Engineer: A leucine on a helix of the target, UniProt Q56419, lies against helix 4 of a 108-residue minibinder.

Target: MEGRTLEEVQEEVFKRHGVLVPKKELEDLAKALEEAGLLLTEKVEARLKEEEEKLKRERPMRLAGLSYPEGEREARAFLEAFRASYPGEGEEARVLLMPHLEPSRVPEVYGAALAALEKTPPPERIYLVGVAHRPLKEKAAALPVPFQTPFGPALPDLPALQALDALLPFELFNTPLAFREEHSLELPLFFLKGRFPEARVLPLLVARRSPELGEALKVVLRDFPGLLVLAVDLSHVGPRFGDTPLTRTLAEEARRRDLGFLERLAEGEPEAALAFLGANPTRIDGVEVVASLLPLLRERKGKVLAHRLDLEAPTLSAVGAGTLVL

Starting binder: GDLIERLEELAEEVIRYLKEHGEEELAREIEEQIKDIIEALKSGDTESAIEILTELAETIARVLHRLGAPEELVQWVAILIYDVARALGMSPEQIYEIAKRFARAIER

Predicted complex (target, then binder):
């Protein structure tokens, strides 16, 4: 329905709200929508076109009051609380890997990202690369509009985005509706905009591996220097993701897999990091982003600042999150 | 929307802003350059049109920066210039160069 599986809808609801909607309720809704038939299809199409036109001008906050505070003062206090949840010091980042998982579930992992940003000179622009949770018409996409935040609009770097689009063999500005509810950009952006209020943003999504994107970004970053942020989660294990119930052994394996991946990235060996994951049947959000950006990750050494495997006891599932500076 | 229409939109937006801020002579110069692009296209001289657009993009960016133009206008102008460059059939390298020059001028 609407190009998404029921499991994808269930996962998105959980990621946004921390609530697991029973599969039967989703199935009943899908059947009711199908029975409502052709007339509602025309209304839905008209509404989607209206939403698409709005997204060509701005991307509004979708998670304010849900994942982070709506007001600027409360939002600043929220940032400081997250920084405090990580007692360590950061390191300067030219590349930052950070999660897009619900912030309250992994507060010290986001706190580690803030610690890295404290050591990082304010960039002129941020290349924010998230994971498309809705289909894209191409391997990757951008939305070249202001993204609203409690700290004011995050303005797009239009010249850098246009330079990037020019180098790609496909139209970069291709799927506005995929950005409408994309938390993999919105959640990290809250933290980034709060720390770098003057930085412009290149909001990018990867759906499938695009070596072309990595090669083009290498060129663009040379002329349009900035901070590269990979906004990705790690292991997804358990029944919520179509796997067997999580056990202590599977959790230990997922944790080891996540850390082995991050450590190989930290050694400047992204191909080795991907090969290390190659025998894993479990979904990892970061794979397509890392595989697309190899030219930007090779030989860049750094440090793993934090990791958590977020355990979901009610669903016998888990999601890994990490913070890596390069 | 064809190339001529996008060029006319670019002219309209920039010239209106310049006249509102007392830059009528510069507005006339930019209008003339846009007419030169259109004339070059009508004569099949795409190379001249590309050269004029490239210089015009940087000039417009410098002027908008000097006048403190609202970010919304700067972004709209960047879109129009990009659309024109693509419609002219400029190479990826040429379009990249326009974007780079525009960015440098708007920063300075």
């Amino acid at each position: 329905m609407e190009g998404r599986t029921l499991e994808e809808v269930q996962e998105e609801v959980f990621k946004r709200h921390g609530v697991l909607v029973p599969k039967k309720e989703l199935e009943d809704l899908a059947k009711a929508l199908e029975e409502a038939g052709l007339l509602l299809t025309e209304k839905v199409e008209a509404r989607l076109k209206e939403e698409e036109e709005k997204l060509k001008r701005e991307r509004p906050m979708r998670l304010a009051g849900l994942s982070y505070p709506e007001g600027e003062r409360e939002a600043r206090a929220f940032l400081e609380a997250f920084r405090a949840s990580y007692p360590g010091e950061g390191e300067e980042a030219r590349v930052l890997l950070m999660p897009h998982l619900e912030p309250s579930r992994v507060p010290e992992v986001y706190g580690a990202a803030l610690a890295a940003l404290e050591k990082t000179p304010p960039p002129e622009r941020i290349y924010l690369v998230g994971v498309a949770h809705r289909p894209l018409k191409e391997k990757a996409a951008a939305l070249p509009v202001p993204f609203q935040t409690p700290f004011g609009p995050a303005l797009p770097d239009l010249p850098a985005l246009q330079a990037l689009d020019a180098l790609l063999p496909f139209e970069l500005f291709n799927t506005p509706l995929a950005f409408r509810e994309e938390h993999s950009l919105e959640l990290p952006l809250f933290f980034l905009k709060g720390r770098f209020p003057e930085a412009r943003v290149l909001p990018l999504l990867v759906a499938r591996r695009s070596p072309e994107l990595g090669e083009a970004l290498k060129v663009v970053l040379r002329d349009f220097p900035g901070l590269l942020v990979l906004a990705v989660d790690l292991s997804h294990v358990g029944p919520r993701f179509g796997d067997t119930p999580l056990t202590r052994t599977l959790a230990e394996e997922a944790r080891r897999r996540d850390l082995g991946f991050l450590e190989r990235l930290a050694e400047g060996e992204p191909e080795a990091a991907l090969a290390f994951l190659g025998a894993n049947p479990t979904r990892i959000d970061g794979v397509e982003v890392v595989a697309s950006l190899l030219p930007l990750l090779r030989e860049r050494k750094g440090k793993v600042l934090a990791h958590r495997l977020d355990l979901e006891a009610p669903t016998l599932s888990a999601v890994g999150a990490g913070t890596l500076v390069l | 929307g064809d190339l001529i229409e996008r060029l006319e939109e670019l002219a309209e937006e920039v010239i209106r802003y310049l006249k509102e801020h007392g830059e009528e002579e510069l507005a006339r110069e930019i209008e003339e350059q846009i007419k030169d692009i259109i004339e070059a296209l009508k004569s099949g001289d795409t190379e001249s049109a590309i050269e004029i657009l490239t210089e015009l993009a940087e000039t417009i960016a410098r002027v908008l920066h000097r006048l403190g133009a609202p970010e919304e206008l700067v972004q709209w102008v960047a879109i129009l210039i990009y659309d024109v460059a693509r419609a002219l059939g400029m190479s990826p390298e040429q379009i990249y160069e326009i974007a780079k020059r525009f960015a440098r001028a708007i920063e300075r």

Analyst: That is L158. Every residue we discuss numbered above 108 is the target's; the rest are the binder's. All structures and outcomes here are computed, with none measured experimentally.

Engineer: Does E72W+W76K improve or worsen binding? Neither helix 4 residue starts with a steady target contact.

Analyst: It greatly improves predicted binding and becomes the reference, the design that new substitutions build on and are compared with. Neither new residue engages the target. Binder I79 now meets L158, but that hardly explains so large a gain.

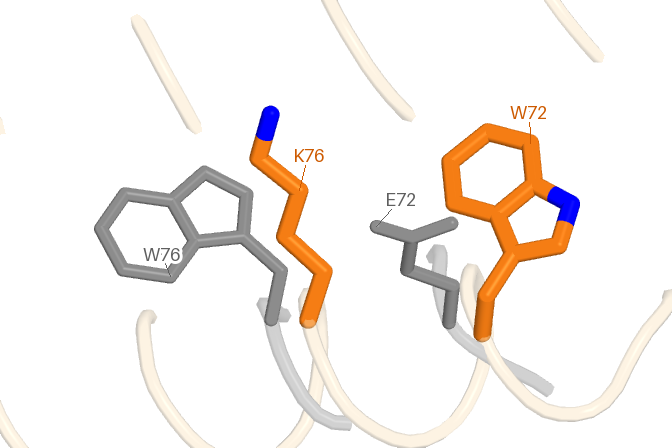
E72W+W76K, with old side chains gray and new ones orange; target residues, blue in close-ups, are too distant to appear. In every panel, a dashed line is a polar contact in that particular model; the discussion ignores those that don't recur across predictions.

Engineer: E71 touches L155, while Y82 touches Q162 and hydrogen-bonds to D165. With E71Y+Y82H, does the binder hold on differently?

Analyst: Yes, its modelled hold is far weaker. Y71 adds P146 and P156, and H82 keeps the tyrosine's partners. However, Q75 shifts, I79 leaves L158, and R86 loses its salt bridge to E171. Those losses may outweigh the additions, though neither substitution can be blamed alone.

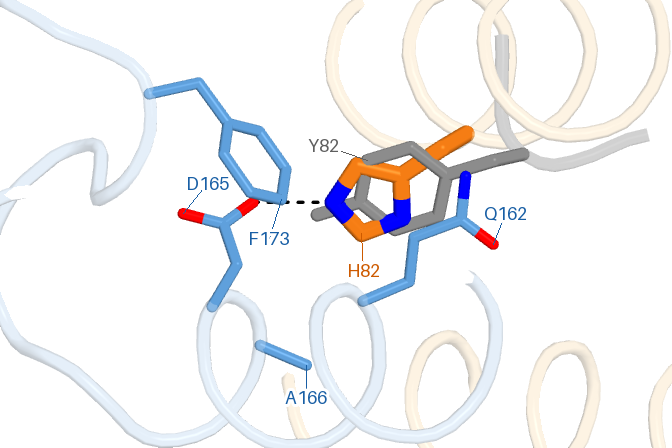
Y82H beside target Q162, D165, A166 and F173.

Engineer: What's the verdict on W72E+I95A? W72 has no steady partner, and I95, on helix 5, rests against A166.

Analyst: Unfavorable: much weaker predicted binding. Neither new residue holds the target, and the binder sits differently. Alanine may be too short to brace against A166.

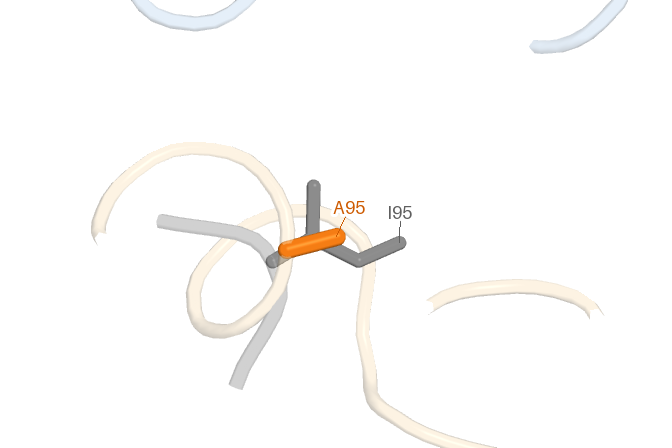
I95A, with the old binder laid onto the new pose.

Engineer: Is W72E+V74I+I79W a poorer binder than the reference? Of these helix 4 residues, only I79 touches the target, at L158.

Analyst: No, it is predicted to be slightly better and becomes the reference. W79 spans P144, L158 and F173, a nonpolar patch that plausibly suits a broad ring, though its contribution isn't isolated. E72 and I74 make no lasting contact. Since W72E is tolerated here, I95A looks the likelier cause of the previous loss.

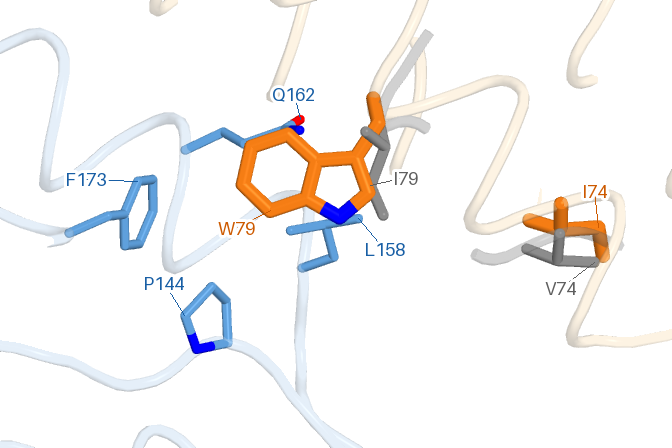
I79W and V74I with target P144, L158, Q162 and F173.

Engineer: Does I74V+I95F cost us anything? I74 is off the interface, and I95 meets A166.

Analyst: Yes, a great deal of predicted binding. F95 still reaches A166, and Y82 gains F173, but Y82 loses a hydrogen bond to the Q162 backbone. E71 also leaves L155, and R86 leaves E171. The ring may be too bulky here.

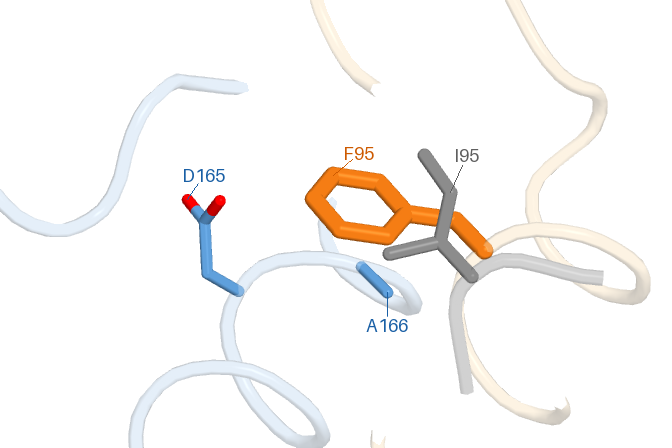
I95F beside target D165 and A166.

Engineer: Does I74V+I98F improve or worsen binding? Like I74, I98 on helix 5 has no regular target partner.

Analyst: It sharply worsens computed binding. The contacts are unchanged and don't explain it; phenylalanine might disturb the binder's own packing.

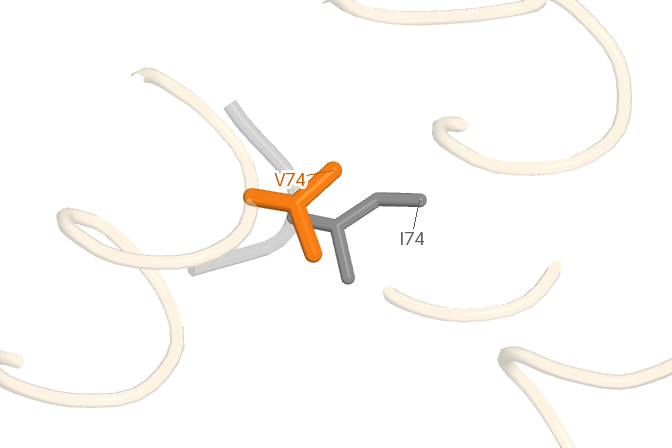
I74V in the binder.

Engineer: On helix 5, E97 is clear of the target and A99 touches A163. Does E97D+A99S change the hold?

Analyst: Not really; the modelled hold is about the same, so the reference stays. D97 remains clear, and S99 keeps A163, probably because serine is nearly as small as alanine.

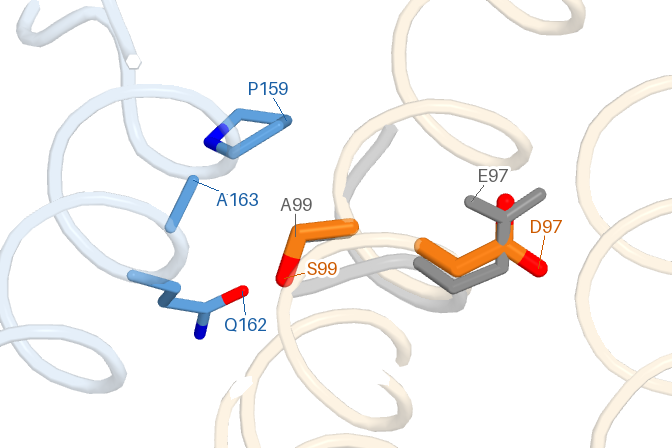
E97D+A99S with target P159, Q162 and A163.

Engineer: What's the verdict on I74V+D83M, at helix 4 positions without steady target contacts?

Analyst: Mildly unfavorable: slightly weaker predicted binding. Neither replacement engages the target, and Y82 loses its bond to the Q162 backbone. With I74V also present in this small loss, the phenylalanines at 95 and 98 become the likelier causes of those large ones.

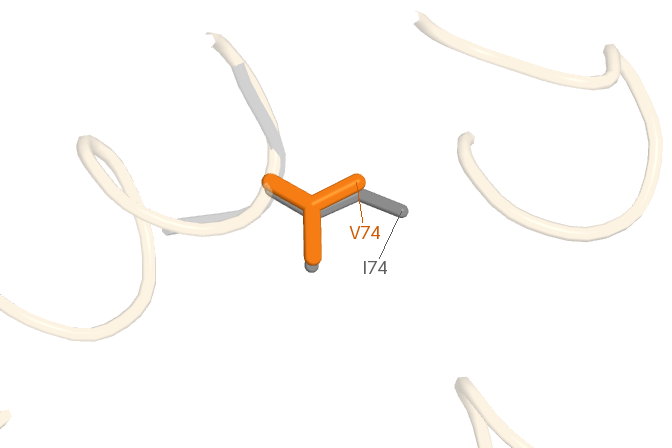
I74V on the binder's helix 4.

Engineer: Is E72D+I74M+A87R+E93R a poorer binder? None of the old residues, on helices 4 and 5, holds the target.

Analyst: No, it is expected to bind better and becomes the reference. The replacements don't hold the target either, and K100 loses its touch on F224, so contacts offer no explanation. The more positive charge or altered internal packing might contribute.

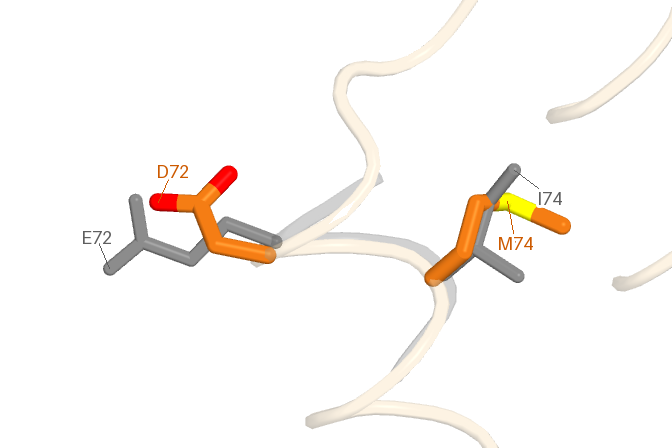
E72D and I74M in the binder.

Engineer: A78 lies against L158, with its backbone hydrogen-bonded to Q162, and A99 meets P159 and A163. Does A78S+A99S cost anything?

Analyst: No, predicted binding holds, and the reference is unchanged. S78 hydrogen-bonds to Q162 but leaves L158, while S99 keeps the alanine's partners. W79 gains Q162 and Y96 gains F224, so these small changes may balance.

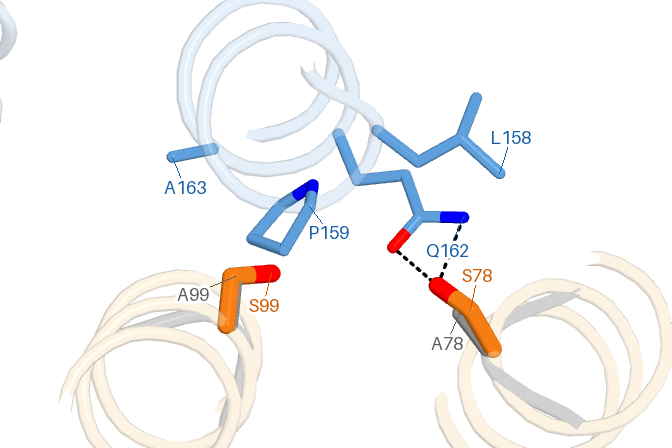
A78S+A99S with target L158, P159, Q162 and A163.

Engineer: Does L53F+V84I+E97D improve or worsen binding? These sit on helices 3, 4 and 5, all outside the interface.

Analyst: Neither; it looks neutral in the prediction and isn't kept. A78 loses L158, but the new side chains stay outside the interface, which may be why they matter little.

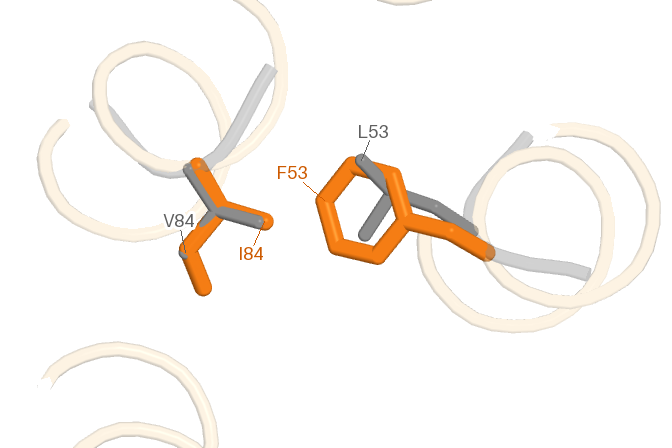
L53F and V84I in the binder.

Engineer: A78 meets L158 and Q162, and A103, on helix 5, meets P159 and F224. With A78S+A103S, is the hold any different?

Analyst: Yes, it is predicted to hold better, and this becomes the reference. S78 again bonds to Q162 and leaves L158. S103 keeps the alanine's partners, while Y96 and K100 both gain F224. Closer packing there may help. Since A78S+A99S is neutral, A103S may matter, but it never appears alone.

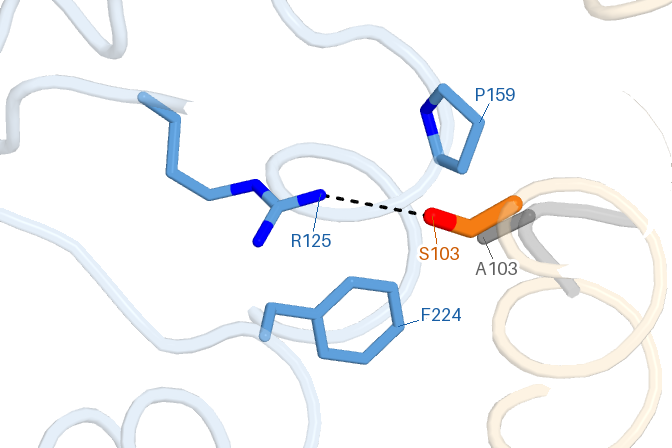
A103S beside target R125, P159 and F224.

Engineer: What's the verdict on S78H, replacing the serine bonded to Q162?

Analyst: Unfavorable: weaker computed binding. H78 touches L158 and P159 and bonds to Q162 through its backbone. Binder R108 gains a salt bridge to E198 but nears the like-charged R200. Y82 loses its Q162 backbone bond and its packing against D165, and Y96 leaves V220. The larger ring probably nudges both tyrosines out of place.

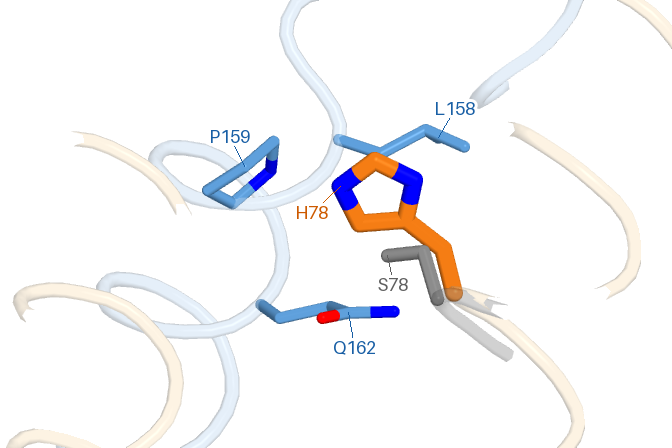
S78H beside target L158, P159 and Q162.

Engineer: Is E97D+A99S a poorer binder when built on this reference? E97 is still clear of the target, and A99 touches P159 and A163.

Analyst: No, it is predicted to be equivalent and isn't carried forward. The contacts persist, again suggesting room for serine at 99.

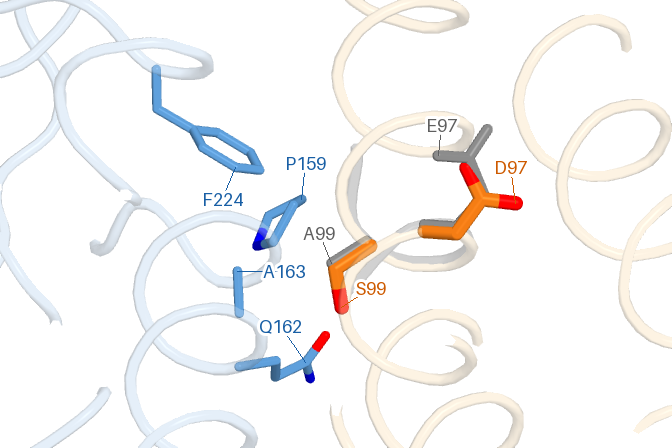
E97D+A99S with target P159, Q162, A163 and F224.

Engineer: Q75, on helix 4, leans on L158. Does Q75H cost us anything?

Analyst: No, expected binding holds, and the reference stands. H75 keeps L158, so either side chain seems able to cover it. Elsewhere, R108 pairs with E198 and E107 moves away from the like-charged E124, while K100 loses F224, with no clear net effect.

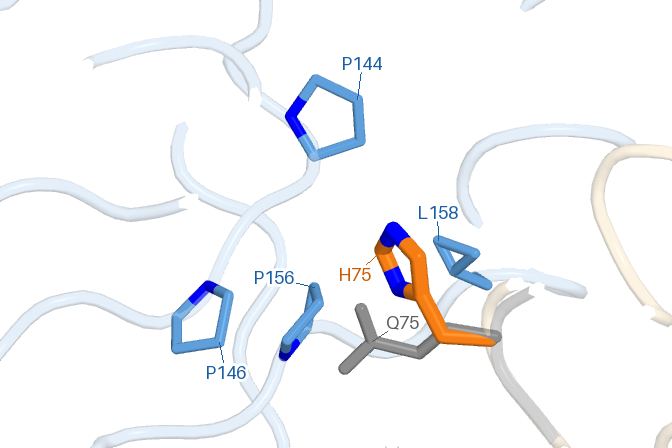
Q75H beside target P144, P146, P156 and L158.

Engineer: Which design is best overall?

Analyst: The one from the A78S+A103S trial, with a confidently modelled interface and far better predicted binding than the start. It carries E72D+V74M+W76K+A78S+I79W+A87R+E93R+A103S.

Final binder: GDLIERLEELAEEVIRYLKEHGEEELAREIEEQIKDIIEALKSGDTESAIEILTELAETIARVLHRLGAPEDLMQKVSWLIYDVARRLGMSPRQIYEIAKRFSRAIER

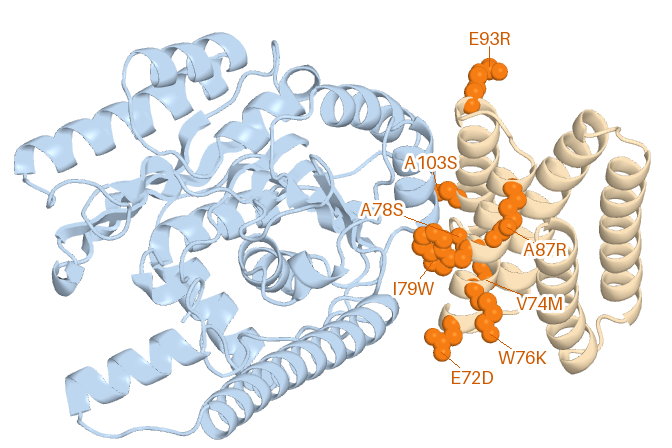
The final complex, with the target pale blue, the binder pale orange and side chains that differ from the start as orange spheres.

Engineer: What does this target want from a binder?

Analyst: The predictions favor an interface carried by helices 4 and 5. On helix 4, that means tryptophan at 79 over P144, L158 and F173, tyrosine at 82 hydrogen-bonding to Q162 and D165, and glutamate at 71 touching L155 and pairing with R200. On helix 5, they favor isoleucine at 95 against A166. Y96 lies among A163, L167, V219, V220 and F224, and both it and K100 bond to D223, though no trial varies either.

They also favor small side chains at 78, 99 and 103: serines together at 78 and 103, and alanine or serine at 99. They argue against histidine at 78 and, less certainly because the substitutions come in pairs, against E71Y+Y82H, alanine or phenylalanine at 95, and phenylalanine at 98. Positions outside the interface deserve care too, since some of the largest predicted shifts follow substitutions there.